# Tuning a nanobody against a Slackia hydrogenase maturation protease

Let's begin with the surface our nanobody covered: a helical patch on a hydrogenase maturation protease from Slackia, where alanines and larger hydrophobic side chains lay beside charged and polar ones.

Target sequence: MYLDAKFEQLAEYDAAIAGDVDADACIVGFGELPDQVFSALRAACAGIGMPDPVIVDVSLVGEPAHATFVVEALDPAAIIVADGIAAAMLSDGYHAKLPLNAATRLLGRPFVAFESFQGDLSDDELKQRDWALIKTLKRA

Starting nanobody: EVQLQASGGGLVQAGGSLRLSCAASRSLLDFYSMGWYRQAPGKQRELVASITDDGITKYPDSVKGRFAISRDNAENTVYLQMNSLKPEDTAVYYCNTRDGFGTEFWGQGTQVTVSS

Predicted structure:
């Protein structure tokens, strides 16, 4: 069954993955997301029609290539990267320059990365910028 | 800093109408939803109308068909049109906005008093 095969591919990384492996949105961070960051990003994902995102902690996957493997195996419709350390790790693994505080496409997939989403939450103008960026992930 | 300035309240006779305004210090496009709440003396604050950035509106049964929320993005203003007012509509009315991350911003209230 398709779901069983995906679980087998990701079993080695179970500790790094939280939530539904079939989620439309994938949040990537370095280390455990603080509660306020998770709550804010969960609300944003619901607001763009991609509720209940899967979360990947790349501090638990070892090499950048392993982070790339996990994200590709999850095959999300959209990717949100919460911090610059996670973004750099993905940049290394994908051999791509991934801009911070901006939206782009990663191999055709809608993608947004933040230098520090947690830091942005204390500033109303940065929050509005970040929300505008996350809205670009809505399906056409 | 987000500031909301509510206005348009006053005294009106039953069956009358009022239009409330809520001016925001920022573009309404920066928020996920905007809404109006009311609180009568001794009662809990209750939702009266909300509108999302997609234009989806919600109303409780107590005001459905009588109240209409709308917005003017060019003026960064949200409106509440209140028709067929009843004495039980007497309350302080508050506007709020909610950003995409679940944070709420509240304005000061404006008093609406409906006399019989």
């Amino acid at each position: 069954m398709y779901l069983d095969a995906k679980f087998e591919q990701l079993a080695e990384y179970d500790a790094a993955i939280a939530g539904d492996v079939d989620a439309d949105a994938c949040i990537v961070g370095f280390g455990e997301l603080p509660d306020q960051v998770f709550s804010a990003l969960r609300a944003a994902c619901a607001g763009i029609g991609m509720p209940d995102p899967v979360i990947v902690d790349v501090s638990l996957v070892g090499e950048p290539a392993h982070a790339t493997f996990v994200v590709e195996a999850l095959d999300p419709a959209a990717i949100i990267v919460a911090d610059g350390i996670a973004a750099a790790m993905l940049s290394d693994g994908y051999h791509a320059k991934l801009p911070l505080n901006a939206a782009t496409r990663l191999l055709g997939r809608p993608f947004v990365a933040f230098e520090s989403f947690q830091g942005d939450l204390s500033d109303d103008e940065l929050k509005q910028r970040d929300w505008a960026l996350i809205k670009t992930l809505k399906r056409a | 800093e987000v500031q909301l300035q509510a206005s348009g309240g006053g005294l009106v006779q039953a069956g009358g109408s009022l239009r409330l305004s809520c001016a925001a210090s920022r573009s309404l496009l920066d928020f996920y939803s905007m809404g109006w709440y009311r609180q009568a003396p001794g009662k809990q604050r209750e939702l009266v109308a909300s509108i999302t950035d997609d234009g989806i509106t919600k109303y409780p049964d107590s005001v459905k068909g009588r109240f209409a929320i709308s917005r003017d993005n060019a003026e960064n203003t949200v409106y509440l049109q209140m028709n067929s007012l009843k004495p039980e509509d007497t309350a302080v009315y508050y506007c709020n906005t909610r950003d995409g991350f679940g944070t709420e911003f509240w304005g000061q209230g404006t008093q609406v008093t409906v006399s019989s």

All structures and binding effects here came from model predictions, and experiments might tell a different story. Numbering ran sequentially along each chain, without an antibody scheme.

At the outset, the binder's CDR3 set F101 among target A40, A44, F117, L121, K127, D130, W131 and I134. Beside it, G100 made a backbone hydrogen bond with target A44, while D99 and T103 engaged target K127. CDR1 and CDR2 added further contacts. We'll compare each variant with the template, the best design up to that point.

## 1. D30P+Y32I

D30P+Y32I, in CDR1, performed about the same as the template in silico and was not kept. Proline rested against target Q128, as the aspartate had. Binder Y32 had leaned on target G47 and W131, whereas isoleucine only grazed G47. That aromatic contact may have mattered little, unless the proline offset its loss.

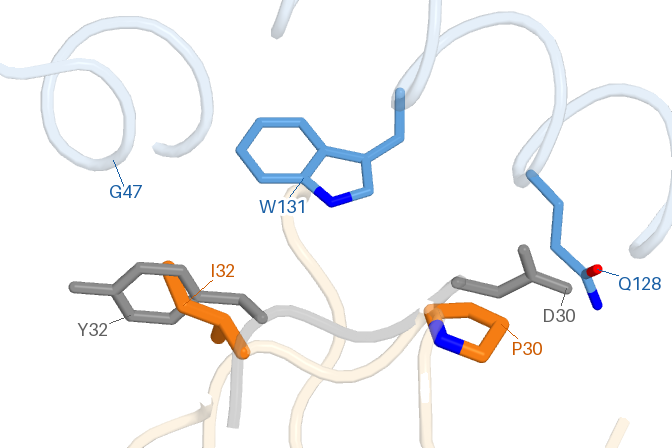
D30P+Y32I, with old side chains in gray, new ones in orange, and target G47, Q128 and W131 in blue. Each close-up shows one of several predicted models, with close polar atoms joined by dashes; some don't hold up in repeat predictions, and the text doesn't count them.

## 2. D54L+G100F

D54L+G100F was a far poorer predicted binder. In the template, D54 of CDR2 formed a salt bridge with target K138, and G100 bonded to the backbone of target A44. The variant had no reliable placement on the target. Leucine could not supply that salt bridge, but neither mutation could be blamed alone.

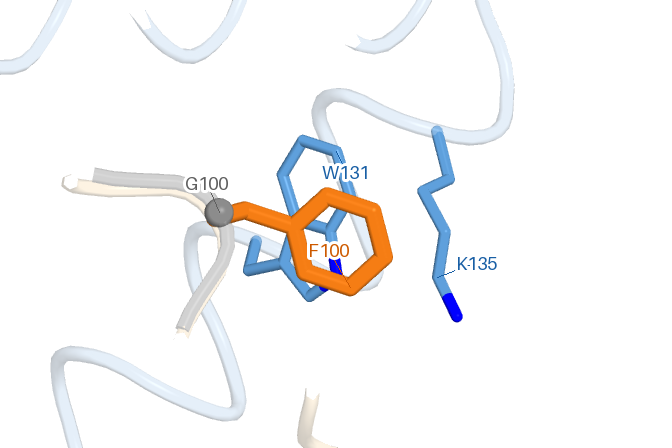
G100F near target W131 and K135, with the variant laid onto the earlier design's pose.

## 3. L28S

L28S outperformed the starting design in silico and became the template. Neither leucine nor serine at this CDR1 position made lasting contact with the target. Nearby, binder F31 replaced D30 against target Q128, and binder Y32 lost its contact with target W131. The benefit may have been indirect, through a rearranged loop.

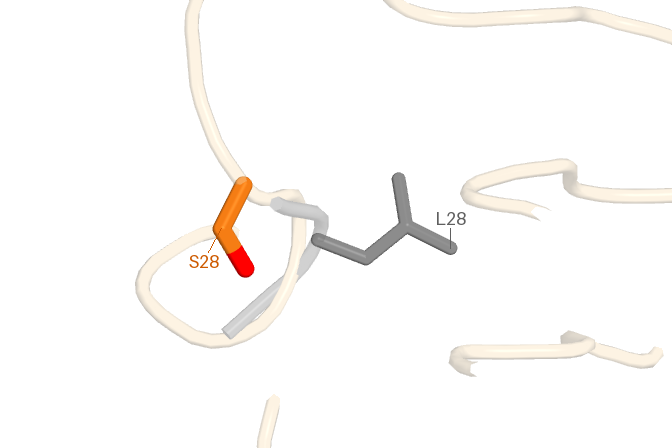
L28S, with the old binder laid onto the new pose and no target residue close enough to draw.

## 4. G100W+T103S

G100W+T103S, both in CDR3, was expected to reduce affinity sharply. Binder G100 had held its backbone bond to target A44, while T103 only brushed target K127 in this template. No convincing complex emerged, so there were no new contacts to explain the loss.

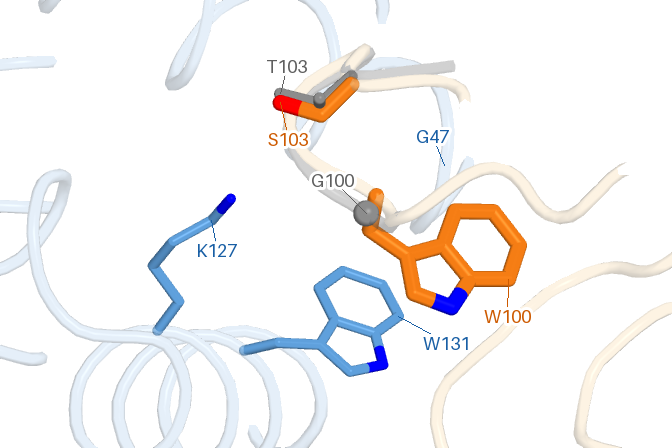
G100W+T103S with target G47, K127 and W131.

## 5. D99N

D99N underperformed badly in silico. The CDR3 aspartate had formed a salt bridge with target K127, and with asparagine the binder's position became uncertain. Because the amide kept roughly the same shape while removing the charge, the likely lesson was that this lysine needed an acidic partner.

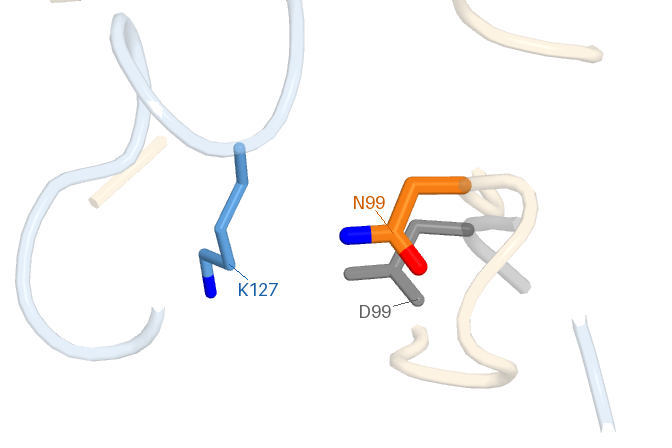
D99N with target K127.

## 6. G100W

G100W alone gave a much poorer predicted binder. Glycine had bonded to the backbone of target A44, and the tryptophan variant could not be placed with confidence. On this template, then, the mutation was harmful even without T103S, though the contacts did not reveal why.

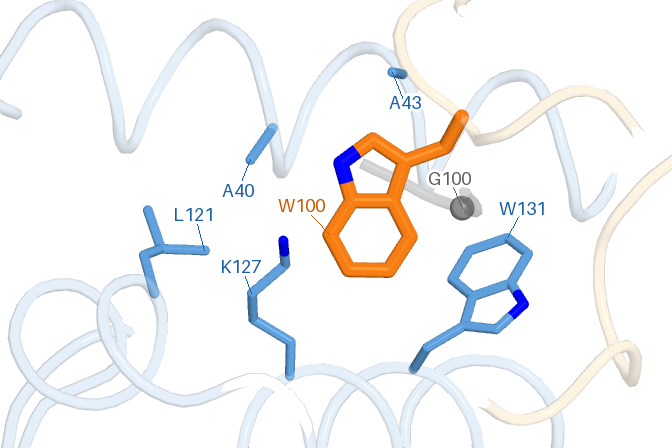
G100W with target A40, A43, L121, K127 and W131.

## 7. R26Q+L29Y

R26Q+L29Y was expected to enhance affinity, and both CDR1 mutations joined L28S in the template. Position 26 had no stable target contact before or after. L29 had none either, but tyrosine reached target D124 and Q128, offering a broad ring with a polar tip to a polar surface.

Next door, binder D30 gained a backbone hydrogen bond to target Q128, contact with W131 and a salt bridge with K135. In exchange, binder F31 left Q128 and binder D53 lost a salt bridge with K135. The tyrosine seemed the likelier contributor, although the two mutations arrived together.

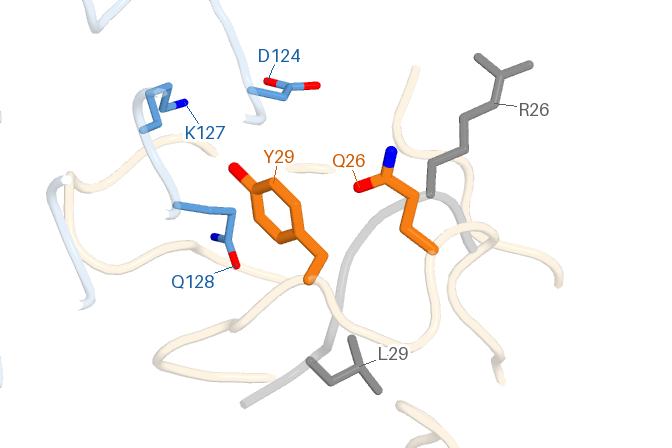
R26Q+L29Y near target D124, K127 and Q128, with the old binder laid onto the new pose.

## 8. Y29S

With Y29S, predicted binding fell steeply. The tyrosine had lain against target D124 and Q128, and the serine variant had no well-defined pose. Since binder Q26 remained, this isolated the importance of position 29, where serine was probably too short to cover the same surface.

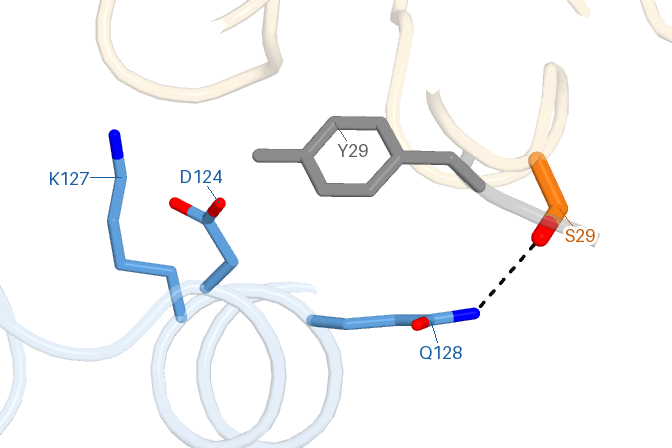
Y29S with target D124, K127 and Q128.

## 9. Y29N+F101G

Y29N+F101G underperformed by a wide margin in silico. It removed one ring from target D124 and Q128 and another from the largely hydrophobic pocket around target F117, L121 and W131. No dependable pose remained. Glycine offered nothing to fill that pocket, but either loss might have sufficed.

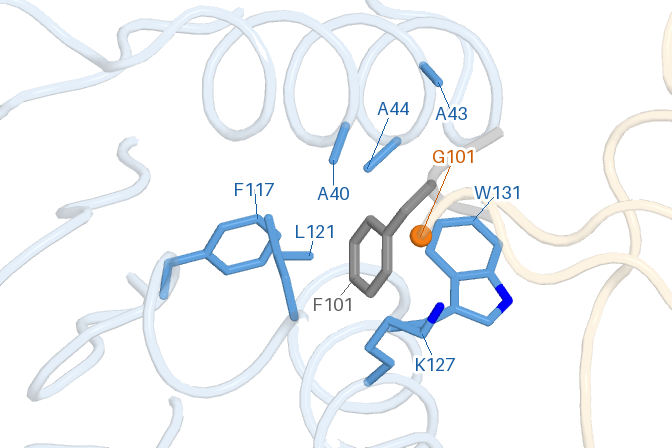
F101G with target residues including A40, A44, F117, L121 and W131.

## 10. G100W

G100W, now on the template carrying R26Q+L29Y, was a better predicted binder and was carried forward. Tryptophan preserved the backbone bond to target A44 and laid its indole against target G47 and W131, while binder Y32 left G47. Binder V2, in the framework, and F105, in CDR3, both gained contact with target D124, and V2 added a backbone hydrogen bond there.

Notice that the same mutation had been very costly in variant 6. Perhaps the revised CDR1 steadied an orientation in which the large ring could use the open surface over the target's glycine.

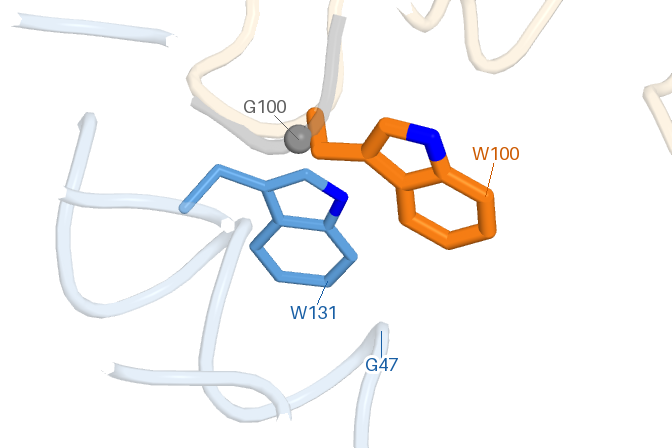
G100W with target G47 and W131.

## 11. F101L

F101L was expected to reduce affinity greatly. Where phenylalanine had spanned the pocket, leucine touched only target F117 and K127, and binder W100 lost its backbone bond to target A44. Hydrophobicity alone was apparently insufficient without the ring's size and flat shape.

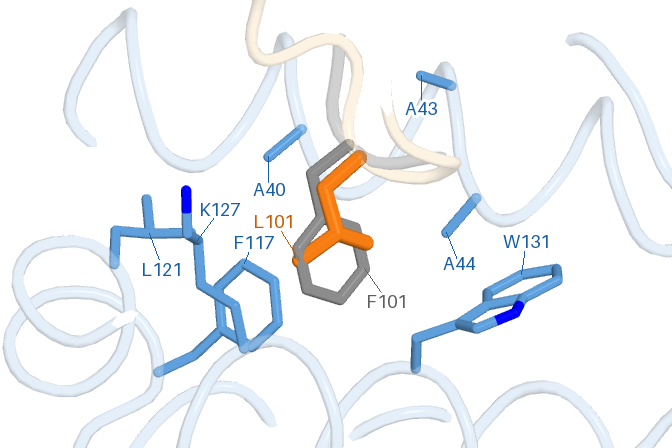
F101L with target residues including A44, F117, L121, K127 and W131.

## 12. Y29S+W100F

Y29S+W100F came out a far poorer predicted binder, with no trustworthy pose. In this template, binder Y29 lay on target D124 and Q128 and also hydrogen-bonded to K127, while W100 covered target G47 and W131. Y29S had already been damaging alone, so the pair said little about phenylalanine.

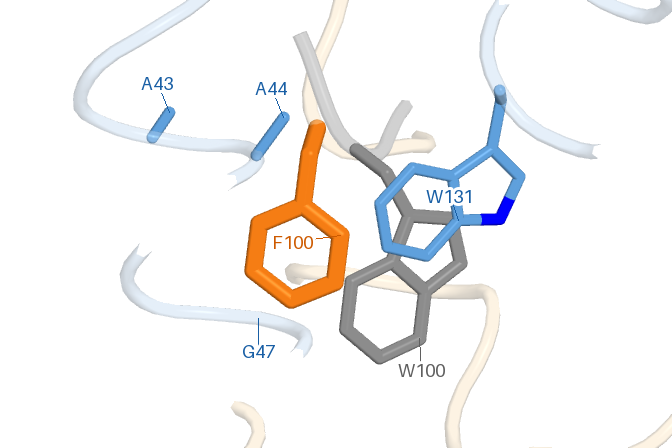
W100F with target A43, A44, G47 and W131.

## 13. Y29H+W100E

Y29H+W100E fell far behind the template in silico, and its binding orientation was unresolved. Histidine may have lacked tyrosine's reach toward target D124, K127 and Q128. Glutamate put a charge where an indole had met target G47 and W131. Either could have hurt, and their effects were not separated.

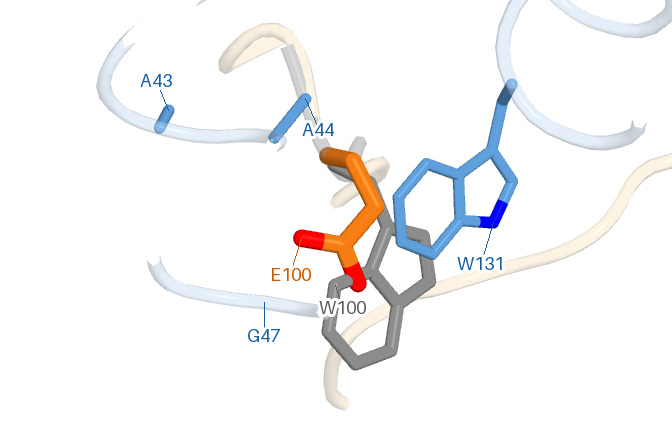
W100E with target A43, A44, G47 and W131.

## 14. W100Y+F105V

For W100Y+F105V, the prediction was a large drop in affinity. Tyrosine retained the backbone bond to target A44 and the contact with W131, but no longer covered G47. Valine lost the hold that binder F105 had on target D124. Both smaller side chains gave up packing, so the cost could have come from either.

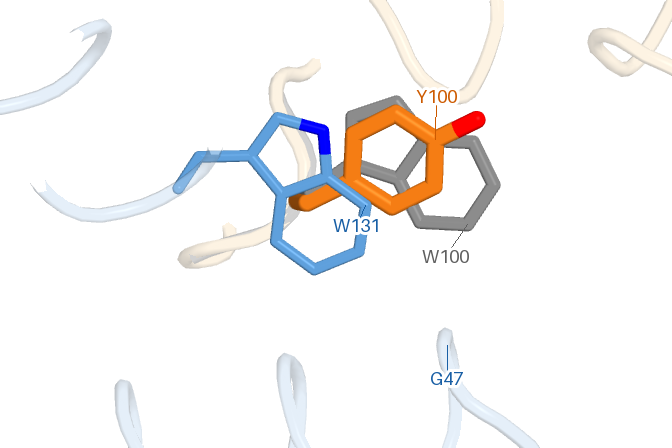
W100Y with target G47 and W131.

## 15. Y29N

Y29N strongly underperformed in silico. Asparagine still touched target Q128, but lost the packing against D124 and the hydrogen bond to K127. As with serine, a small polar group seemed unable to replace the long phenolic side chain.

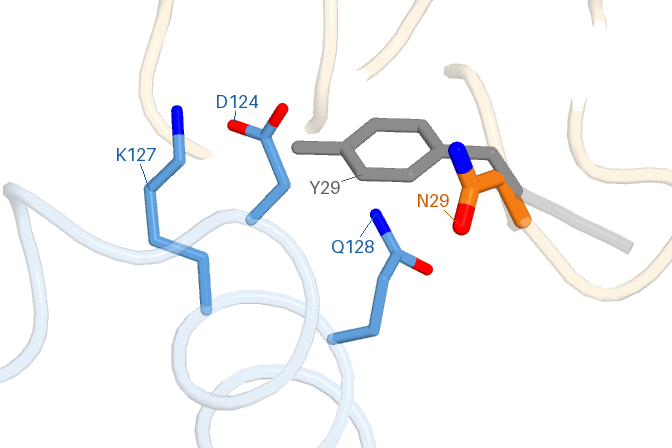
Y29N with target D124, K127 and Q128.

## 16. F101Y

F101Y was a poorer predicted binder, though the drop was milder than with leucine. The ring stayed against target A40, A44, F117, K127 and W131, and the tyrosine added hydrogen bonds to the backbone of K127 and W131. However, contacts with target L121, D130 and I134 disappeared, and binder F105 left target D124. Accommodating the hydroxyl probably cost more in fit than the new bonds returned.

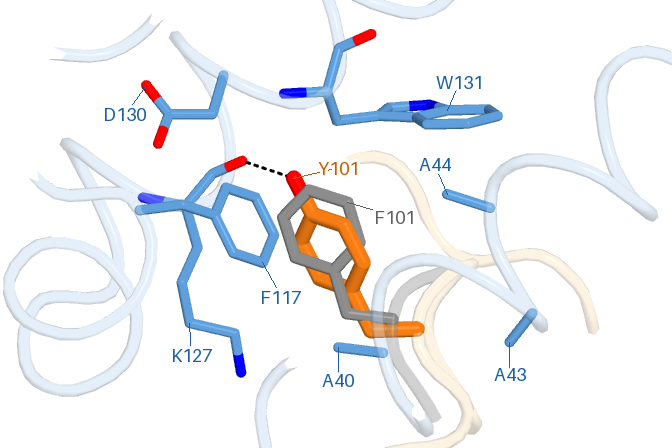
F101Y with target residues including A40, A44, F117, K127 and W131.

## What this target wanted

The best design was variant 10, carrying R26Q+L28S+L29Y+G100W. It far outperformed the starting nanobody in silico, and its interface was predicted with confidence.

Final nanobody: EVQLQASGGGLVQAGGSLRLSCAASQSSYDFYSMGWYRQAPGKQRELVASITDDGITKYPDSVKGRFAISRDNAENTVYLQMNSLKPEDTAVYYCNTRDWFGTEFWGQGTQVTVSS

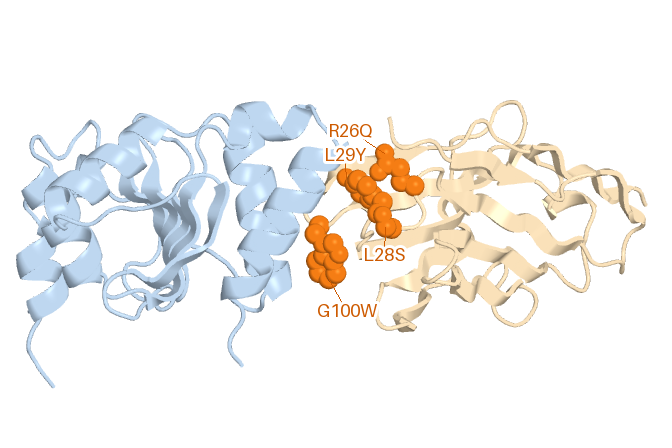
The final complex, with the target pale blue, the binder pale orange and the side chains that differ from the start as orange spheres.

So what did the predictions favor? In the binder's CDR3, they favored phenylalanine at 101 to fill the hydrophobic pocket, an acidic side chain at 99 facing target K127, and a backbone bond from 100 to target A44. In CDR1, they favored tyrosine at 29 across target D124, K127 and Q128. Tryptophan at binder position 100 helped only once R26Q+L29Y was present. Binder V2, D30, T103 and F105 completed the interface, although their individual contributions were never isolated.

The predictions argued against shrinking Y29, neutralizing D99, or trading F101 for a smaller or more polar side chain. They also argued against dismissing a mutation on the evidence of a single template.